Client: My target is a DUF600 family protein from Bifidobacterium, possibly just one domain of it. Its sequence: MNDIEMVQGIFPIIAQRLPKNWQRMVFRASYGEDAYSMEYYVRKSNGVFIQCFEMPGVKEDNLLSDFVTMDKMIEGYRRSLDKKDLWWRMTLAVNADGTFKVDYDYDQIEEADDTWEARYLK

The starting binder is a nanobody, numbered sequentially along its chain: DVQLVESGGGLVHPGGSLRLSCAASGRTSSIIEMGWFRQAPGKDREFVAAILRSLPYTYYADSVQGRFTISRDNDKNSVYLQMNSLKPEDTAVYYCAAAVRFIVSRRAGDWDYWGRGTQVTVSS

In silico complex, binder last:
Amino acid sequence: MNDIEMVQGIFPIIAQRLPKNWQRMVFRASYGEDAYSMEYYVRKSNGVFIQCFEMPGVKEDNLLSDFVTMDKMIEGYRRSLDKKDLWWRMTLAVNADGTFKVDYDYDQIEEADDTWEARYLK
Amino acid sequence: DVQLVESGGGLVHPGGSLRLSCAASGRTSSIIEMGWFRQAPGKDREFVAAILRSLPYTYYADSVQGRFTISRDNDKNSVYLQMNSLKPEDTAVYYCAAAVRFIVSRRAGDWDYWGRGTQVTVSS
Repeated sequence: MNDIEMVQGIFPIIAQRLPKNWQRMVFRASYGEDAYSMEYYVRKSNGVFIQCFEMPGVKEDNLLSDFVTMDKMIEGYRRSLDKKDLWWRMTLAVNADGTFKVDYDYDQIEEADDTWEARYLK
Repeated sequence: DVQLVESGGGLVHPGGSLRLSCAASGRTSSIIEMGWFRQAPGKDREFVAAILRSLPYTYYADSVQGRFTISRDNDKNSVYLQMNSLKPEDTAVYYCAAAVRFIVSRRAGDWDYWGRGTQVTVSS
């Protein structure tokens, strides 16, 4: 399995929750030895990003179930990687026009959330 | 702006049981997950158990699996730790923790809010 197949598995799960007229979605997953975490943000035409748990009309239990399901897909892909390709963080940005980008970070960095947000939440 | 208060600690003989409680107050609507850690004298704080607020999903440290059960009462913004078959090795200060984002983590540094702790002593 390549990373495009992994993205094709997880994006529909996210997309079903996105508000009508969403313009950009940015998803972040981080993996460590004893931990993983996930979150995403969505922006509409007003330019303001909303954190996934603050989306109107979306129930928390559905989002948590989505994340548990997406972990299985992402972890399945990560287990297939050679040591040199093993990333600790993945960022997926998808625009409403169908363009997308997947970025990986390979050296675990104690990076402040402000730096990541400045790069991606535009 | 989230406060966590533990209760239910005490002294118990090996093989006994205790039930810990943790009540959250303040900005509780932001809490996604609650859990328990413990710290014995001279040791690092270690993970015990965690539960998601809105999904029946729990995970445990290997050392307590099958003996401890975490549960929640969302109406009271509370979590509980039922501790059975207690051993002297379970002696520690038990800390309640909360997270305001989705994590699955046994690392104390990933948790956002902490209580002051409650002492559990299992006398040998």

Where does it sit?

Consultant: Against a target loop and strand, D34 to M38, and a helical surface with hydrophobic F53, L64, F67 and V68 and acidic E60 and D61. Every structure and outcome here is computed, not measured. Each variant is compared with its parent, the best design so far.

Client: Does R101K+V104R+S105A give the target a stronger partner?

Consultant: No, a far weaker one is predicted, with no reliable placement. In the parent's CDR3, R101 grazes target S37, S105 contacts A35, and V104 lies against Y36, their backbones hydrogen-bonded. A long, charged arginine may disturb that pairing, though the mutations aren't tested separately.

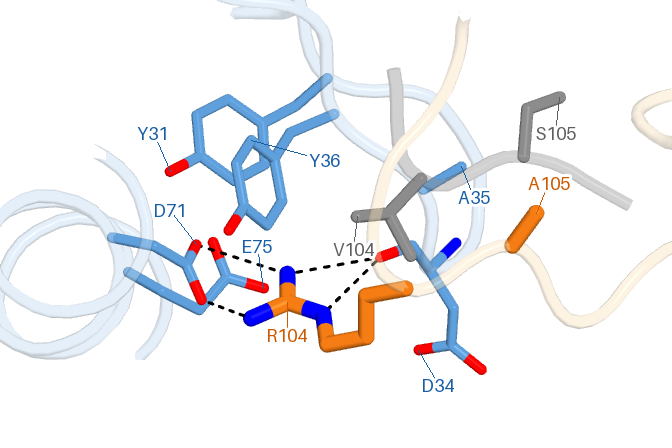
V104R and S105A near target D34, A35 and Y36, with old side chains gray, new ones orange and target residues blue. Here and below, any dashes link polar atoms that lie close in one sampled model; the description keeps to bonds found in a majority of the models.

Client: Tell me if F102Y+S105G+R107Y compromises binding.

Consultant: Yes, severely in the model, which settles on no arrangement. The parent's F102, in CDR3, nestles among target Y36, L64, F67 and V68, where a hydroxyl may be unwelcome. Glycine could also loosen the loop beside target A35, which binder R107 only skims.

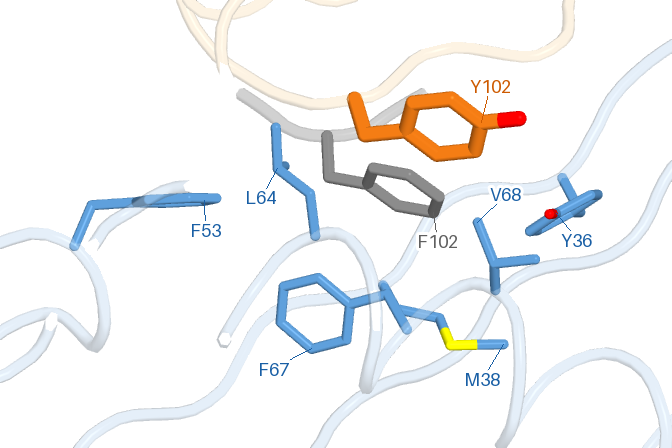
F102Y, overlaid on the parent's pose, among target Y36, L64, F67 and V68.

Client: What does L55I+A99L do to binding?

Consultant: It greatly strengthens predicted binding, and becomes the parent. In CDR2, L55 touches target L64 and S65, whereas I55 touches D61 and L64. Position 99, in CDR3, has no lasting target contact either way, and binder F102 loses target V68. Branched isoleucine may fit the helix better, or leucine may brace CDR3.

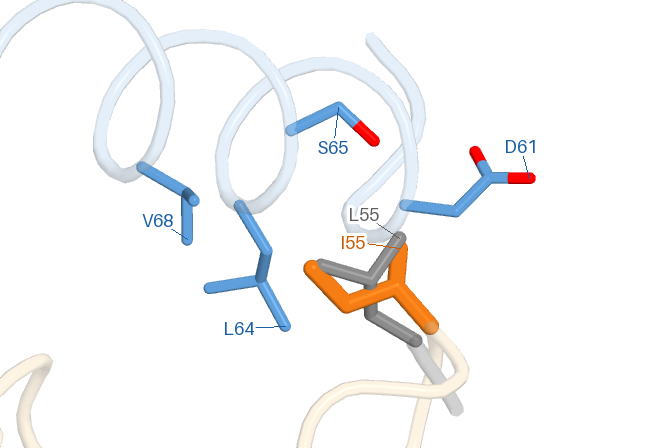
L55I beside target D61, L64 and S65.

Client: How does Y57F+V104L look for binding?

Consultant: Poor; predicted binding deteriorates sharply, and the docking becomes uncertain. The parent's Y57, in CDR2, rests on target V68, and V104 pairs with target Y36. Both replacements are conservative, so the hydroxyl or valine's strand-favoring shape may matter.

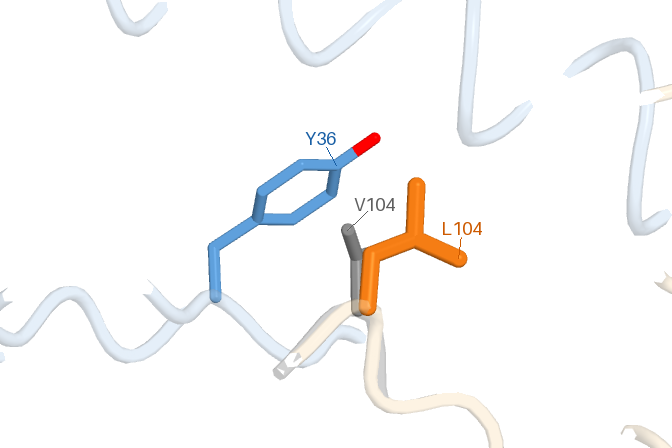
V104L beside target Y36.

Client: Could you check whether L52F+I55L makes a stronger partner?

Consultant: A much weaker one is expected, without a dependable pose. The parent's CDR2 residues L52 and I55 both meet target L64. The starting design docks with L55, so crowding by phenylalanine is the likelier suspect.

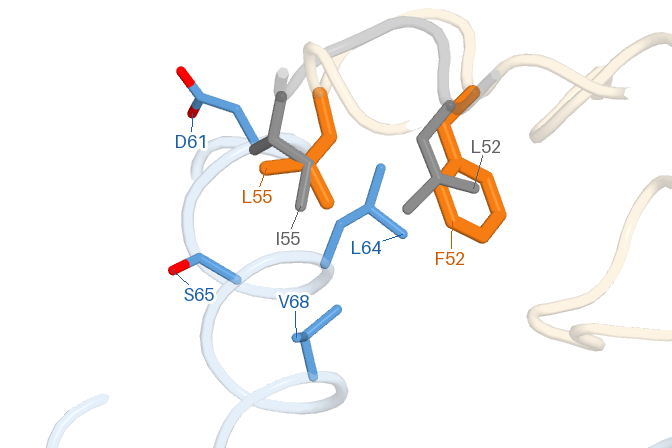
L52F and I55L near target D61, L64 and V68.

Client: Does E33G+P56D+V100T compromise binding?

Consultant: It doesn't; it strengthens predicted binding and is carried forward. These positions, in CDR1, CDR2 and CDR3 respectively, make no persistent target contact before or after, yet binder F102 regains target V68. An indirect effect on loop shape is plausible.

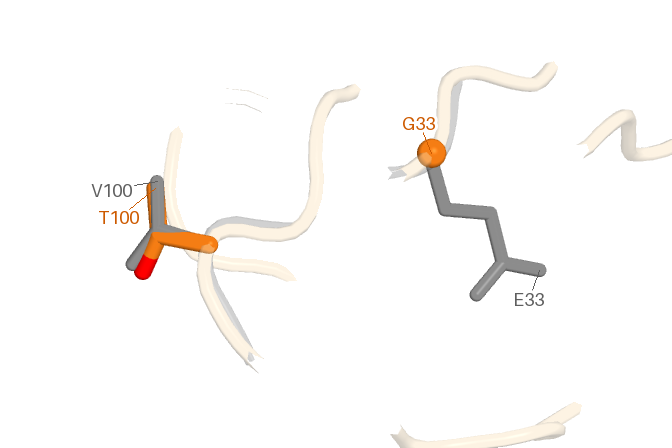
E33G and V100T, with no target residue close enough to draw.

Client: What does D56P+T100G do to binding?

Consultant: It weakens computed binding. Neither position holds the target before or after, but binder F102 loses target V68 again. Restored proline might constrain CDR2, or glycine might slacken CDR3.

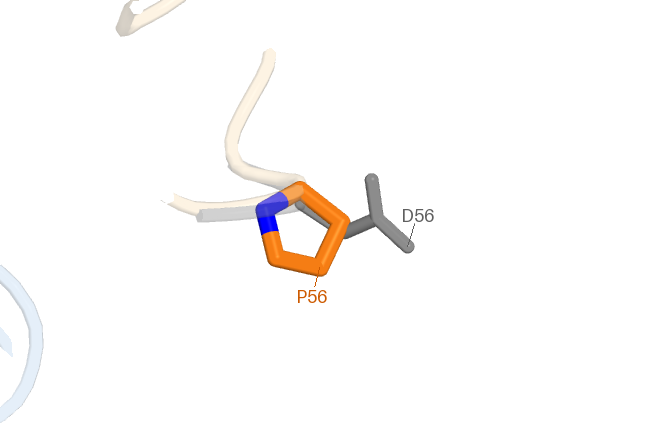
D56P, with no target residue near enough to show.

Client: How does I32L+I55D look?

Consultant: Poor, with a large predicted loss. In CDR1, I32 touches target F53 and L64, while L32 keeps only F53. D55 gives up isoleucine's contacts with target D61 and L64, perhaps repelled by D61. Binder L52 also loses L64, and S54 its hydrogen bond to target E60. Binder R53 gains a salt bridge with D61 and contact with L64, apparently too little compensation.

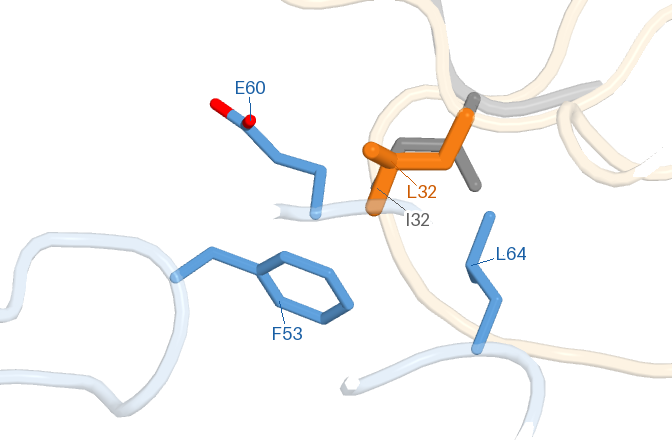
I32L near target F53, E60 and L64.

Client: Is I103L+S105R a stronger partner than the parent?

Consultant: No, a far weaker one in the prediction, with no trustworthy complex. The parent's I103 and S105 lie along the target strand, at S37 and A35. Losing isoleucine's shape or adding arginine's bulk could upset that alignment.

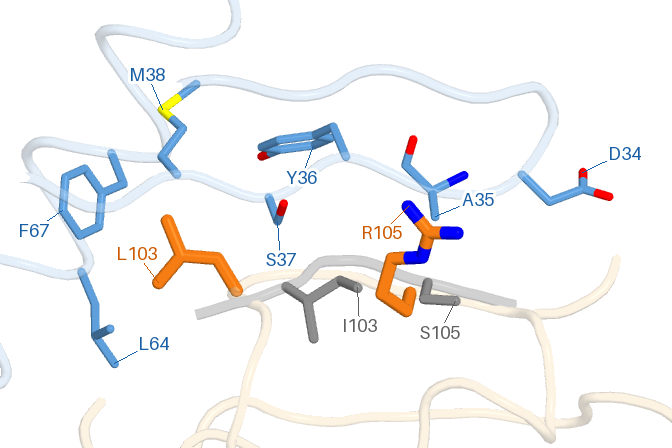
I103L and S105R, overlaid on the parent's pose, along target A35, Y36 and S37.

Client: Tell me if I32V+S54Q+F102S compromises binding.

Consultant: Yes, modelled binding is badly compromised and the placement is unclear. The parent's F102 now reaches target M38 and F53 as well, with a backbone hydrogen bond to M38; serine probably leaves that hydrophobic space empty. Valine also shortens position 32, and glutamine may overshoot S54's hydrogen bond to target E60.

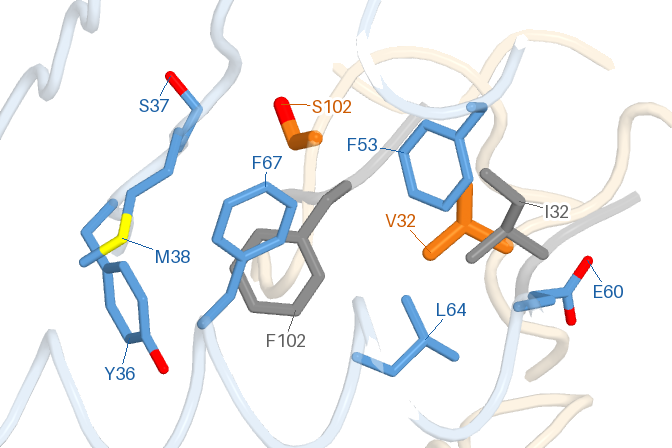
F102S and I32V, overlaid on the parent's pose, near target Y36, M38, F53 and L64.

Client: What does I31K+S54H do to binding?

Consultant: It weakens predicted binding greatly. In CDR1, I31 brushes target E60, while K31 finds no lasting partner despite its positive charge. H54 keeps target D61 but loses serine's contact and hydrogen bond with E60, and binder L52 leaves target L64. The larger ring may displace CDR2.

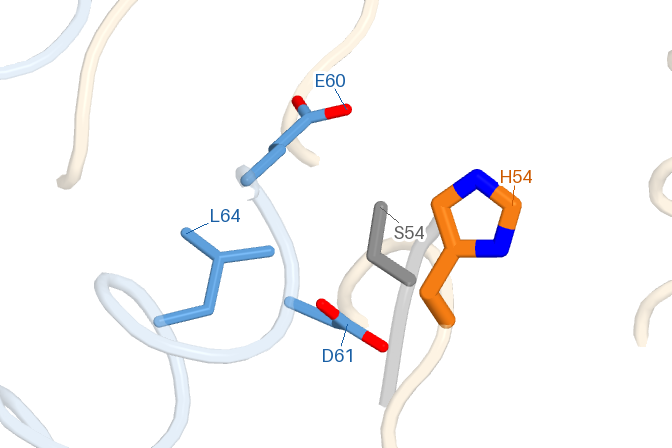
S54H beside target E60, D61 and L64.

Client: How does R53Y+F102S look for binding?

Consultant: Poor; computed binding falls steeply, leaving no well-defined pose. Tyrosine cannot reproduce the salt bridge from CDR2's R53 to target E60, and serine again removes the ring from the hydrophobic cluster. Either could be responsible.

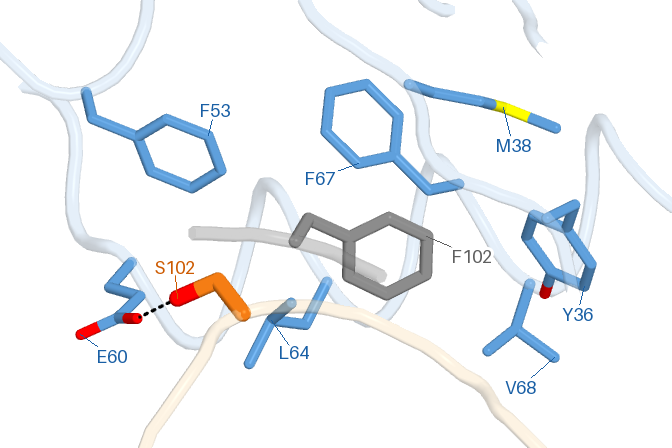
F102S among target Y36, M38, L64 and F67.

Client: Could you check whether S30R+L99V gives a stronger partner?

Consultant: Yes, a stronger one is predicted, and it becomes the parent. Neither position 30, in CDR1, nor 99 steadily touches the target before or after, so contacts don't explain the gain. Arginine might suit the acidic surface from a distance.

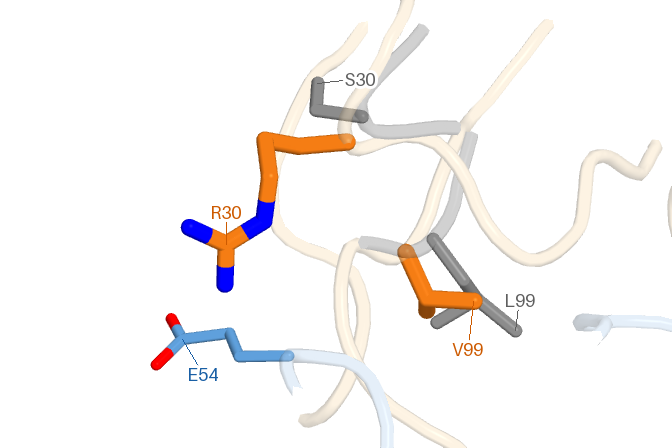
S30R and L99V, with target E54.

Client: Does R53N+S54H compromise binding?

Consultant: Yes, predicted binding is weaker. R53's salt bridge to target E60 gives way to glancing contacts with E60 and L64. H54 touches target E60 and D61 but lacks serine's hydrogen bond. Binder L52 loses L64, as in the earlier histidine variant, again suggesting that bulk at 54 shifts the loop.

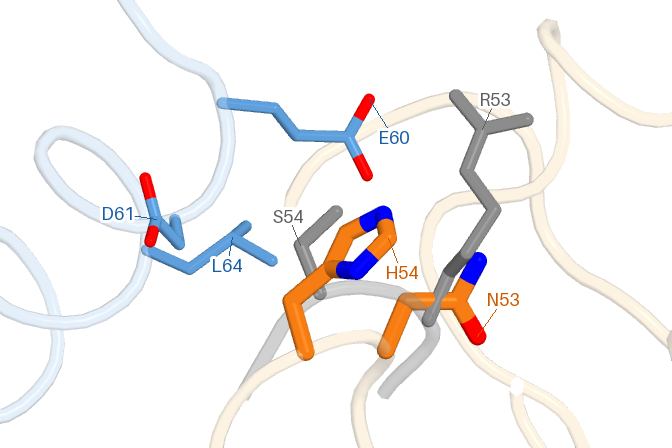
R53N and S54H near target E60, D61 and L64.

Client: What does F102H+I103P do to binding?

Consultant: It weakens binding sharply in the model, and no clear docking emerges. Histidine is more polar than the phenylalanine lying against target Y36, M38, L64, F67 and V68. Proline, replacing I103 beside target S37, could distort the paired backbone.

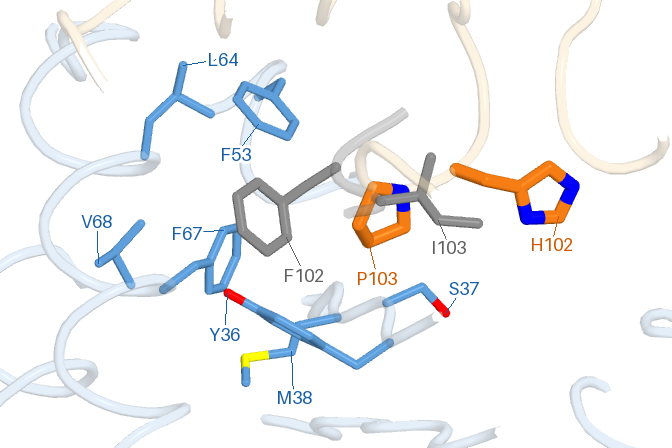
F102H and I103P, overlaid on the parent's pose, near target Y36, S37, M38 and F67.

Client: How does I31R+F102P look?

Consultant: Poor; expected binding drops far, and the pose is unresolved. This parent's I31 has no regular target contact, so suspicion falls on proline, which lacks both the aromatic ring and a backbone NH where F102 pairs with target M38.

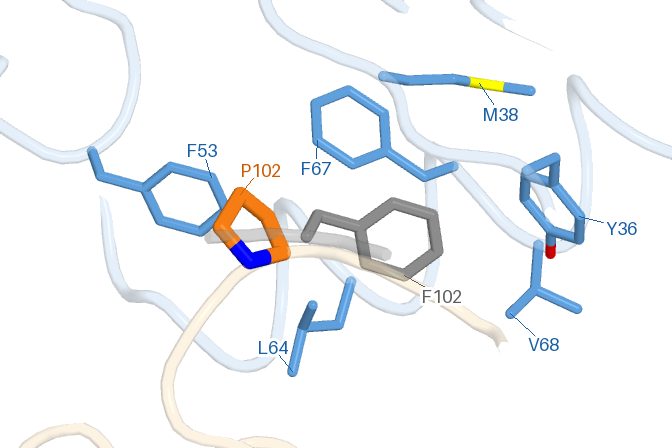
F102P among target Y36, M38, L64 and F67.

Client: Does I55R+F102M give the target a stronger partner?

Consultant: No, a much weaker one is computed, with no convincing placement. Arginine could in principle pair with target D61, but sacrifices isoleucine's compact fit against L64. Methionine is hydrophobic, yet may not fill F102's space as a flat ring does.

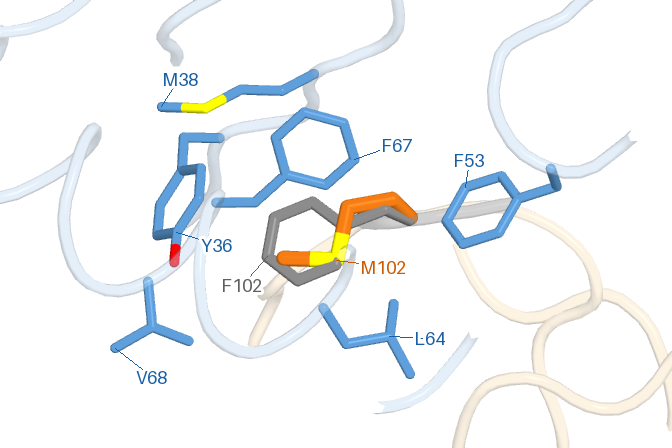
F102M among target Y36, M38, L64 and F67.

Client: Tell me if S54N+S105N compromises binding.

Consultant: Yes, heavily in the prediction, which cannot place the nanobody reliably. The parent's S54 hydrogen-bonds to target E60, and S105 sits against target A35. Asparagine is polar too, but may be too large at either spot.

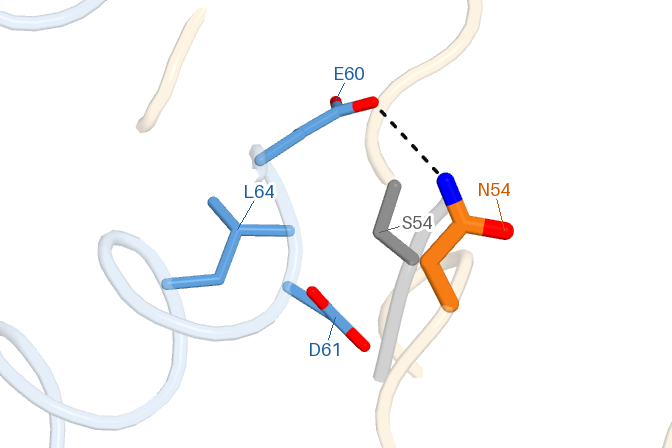
S54N beside target E60, D61 and L64.

Client: Which design comes out best overall?

Consultant: The one carrying S30R+E33G+L55I+P56D+A99V+V100T. It has a confidently modelled interface and is predicted to bind far better than the start. Its sequence: DVQLVESGGGLVHPGGSLRLSCAASGRTSRIIGMGWFRQAPGKDREFVAAILRSIDYTYYADSVQGRFTISRDNDKNSVYLQMNSLKPEDTAVYYCAAVTRFIVSRRAGDWDYWGRGTQVTVSS

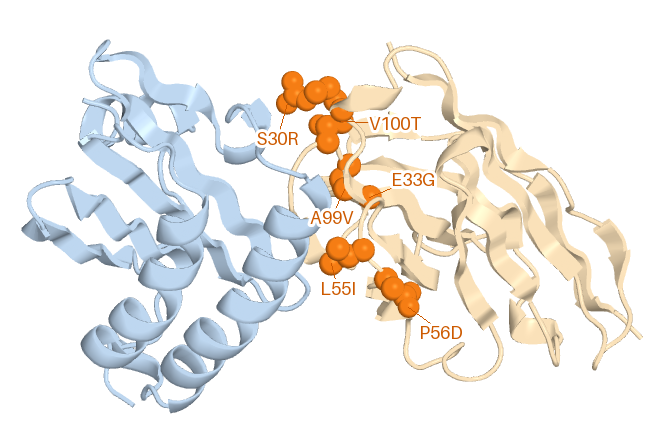
The final complex, target pale blue and binder pale orange, with side chains that differ from the start as orange spheres.

Client: What does this target want from a binder?

Consultant: The predictions favor phenylalanine at binder position 102, set among target Y36, M38, L64, F67 and V68. Aliphatic I32, L52 and I55 surround target L64, and Y57 covers V68. Target E60 is served by a positive R53 and a small, hydrogen-bonding S54. Along the target's strand and adjoining loop, binder F102, V104 and R106 make backbone hydrogen bonds to M38, Y36 and D34, with branched I103 and small S105 between them.

The predictions disfavor replacing F102, enlarging 52, 54, 104 or 105, putting charge at 55, or giving up R53. Those mutations all come in combinations, so individual blame remains an inference. Apart from I55, the retained changes lack steady target contact, so the modelled gains favor preserving the contact residues and varying the loop positions around them.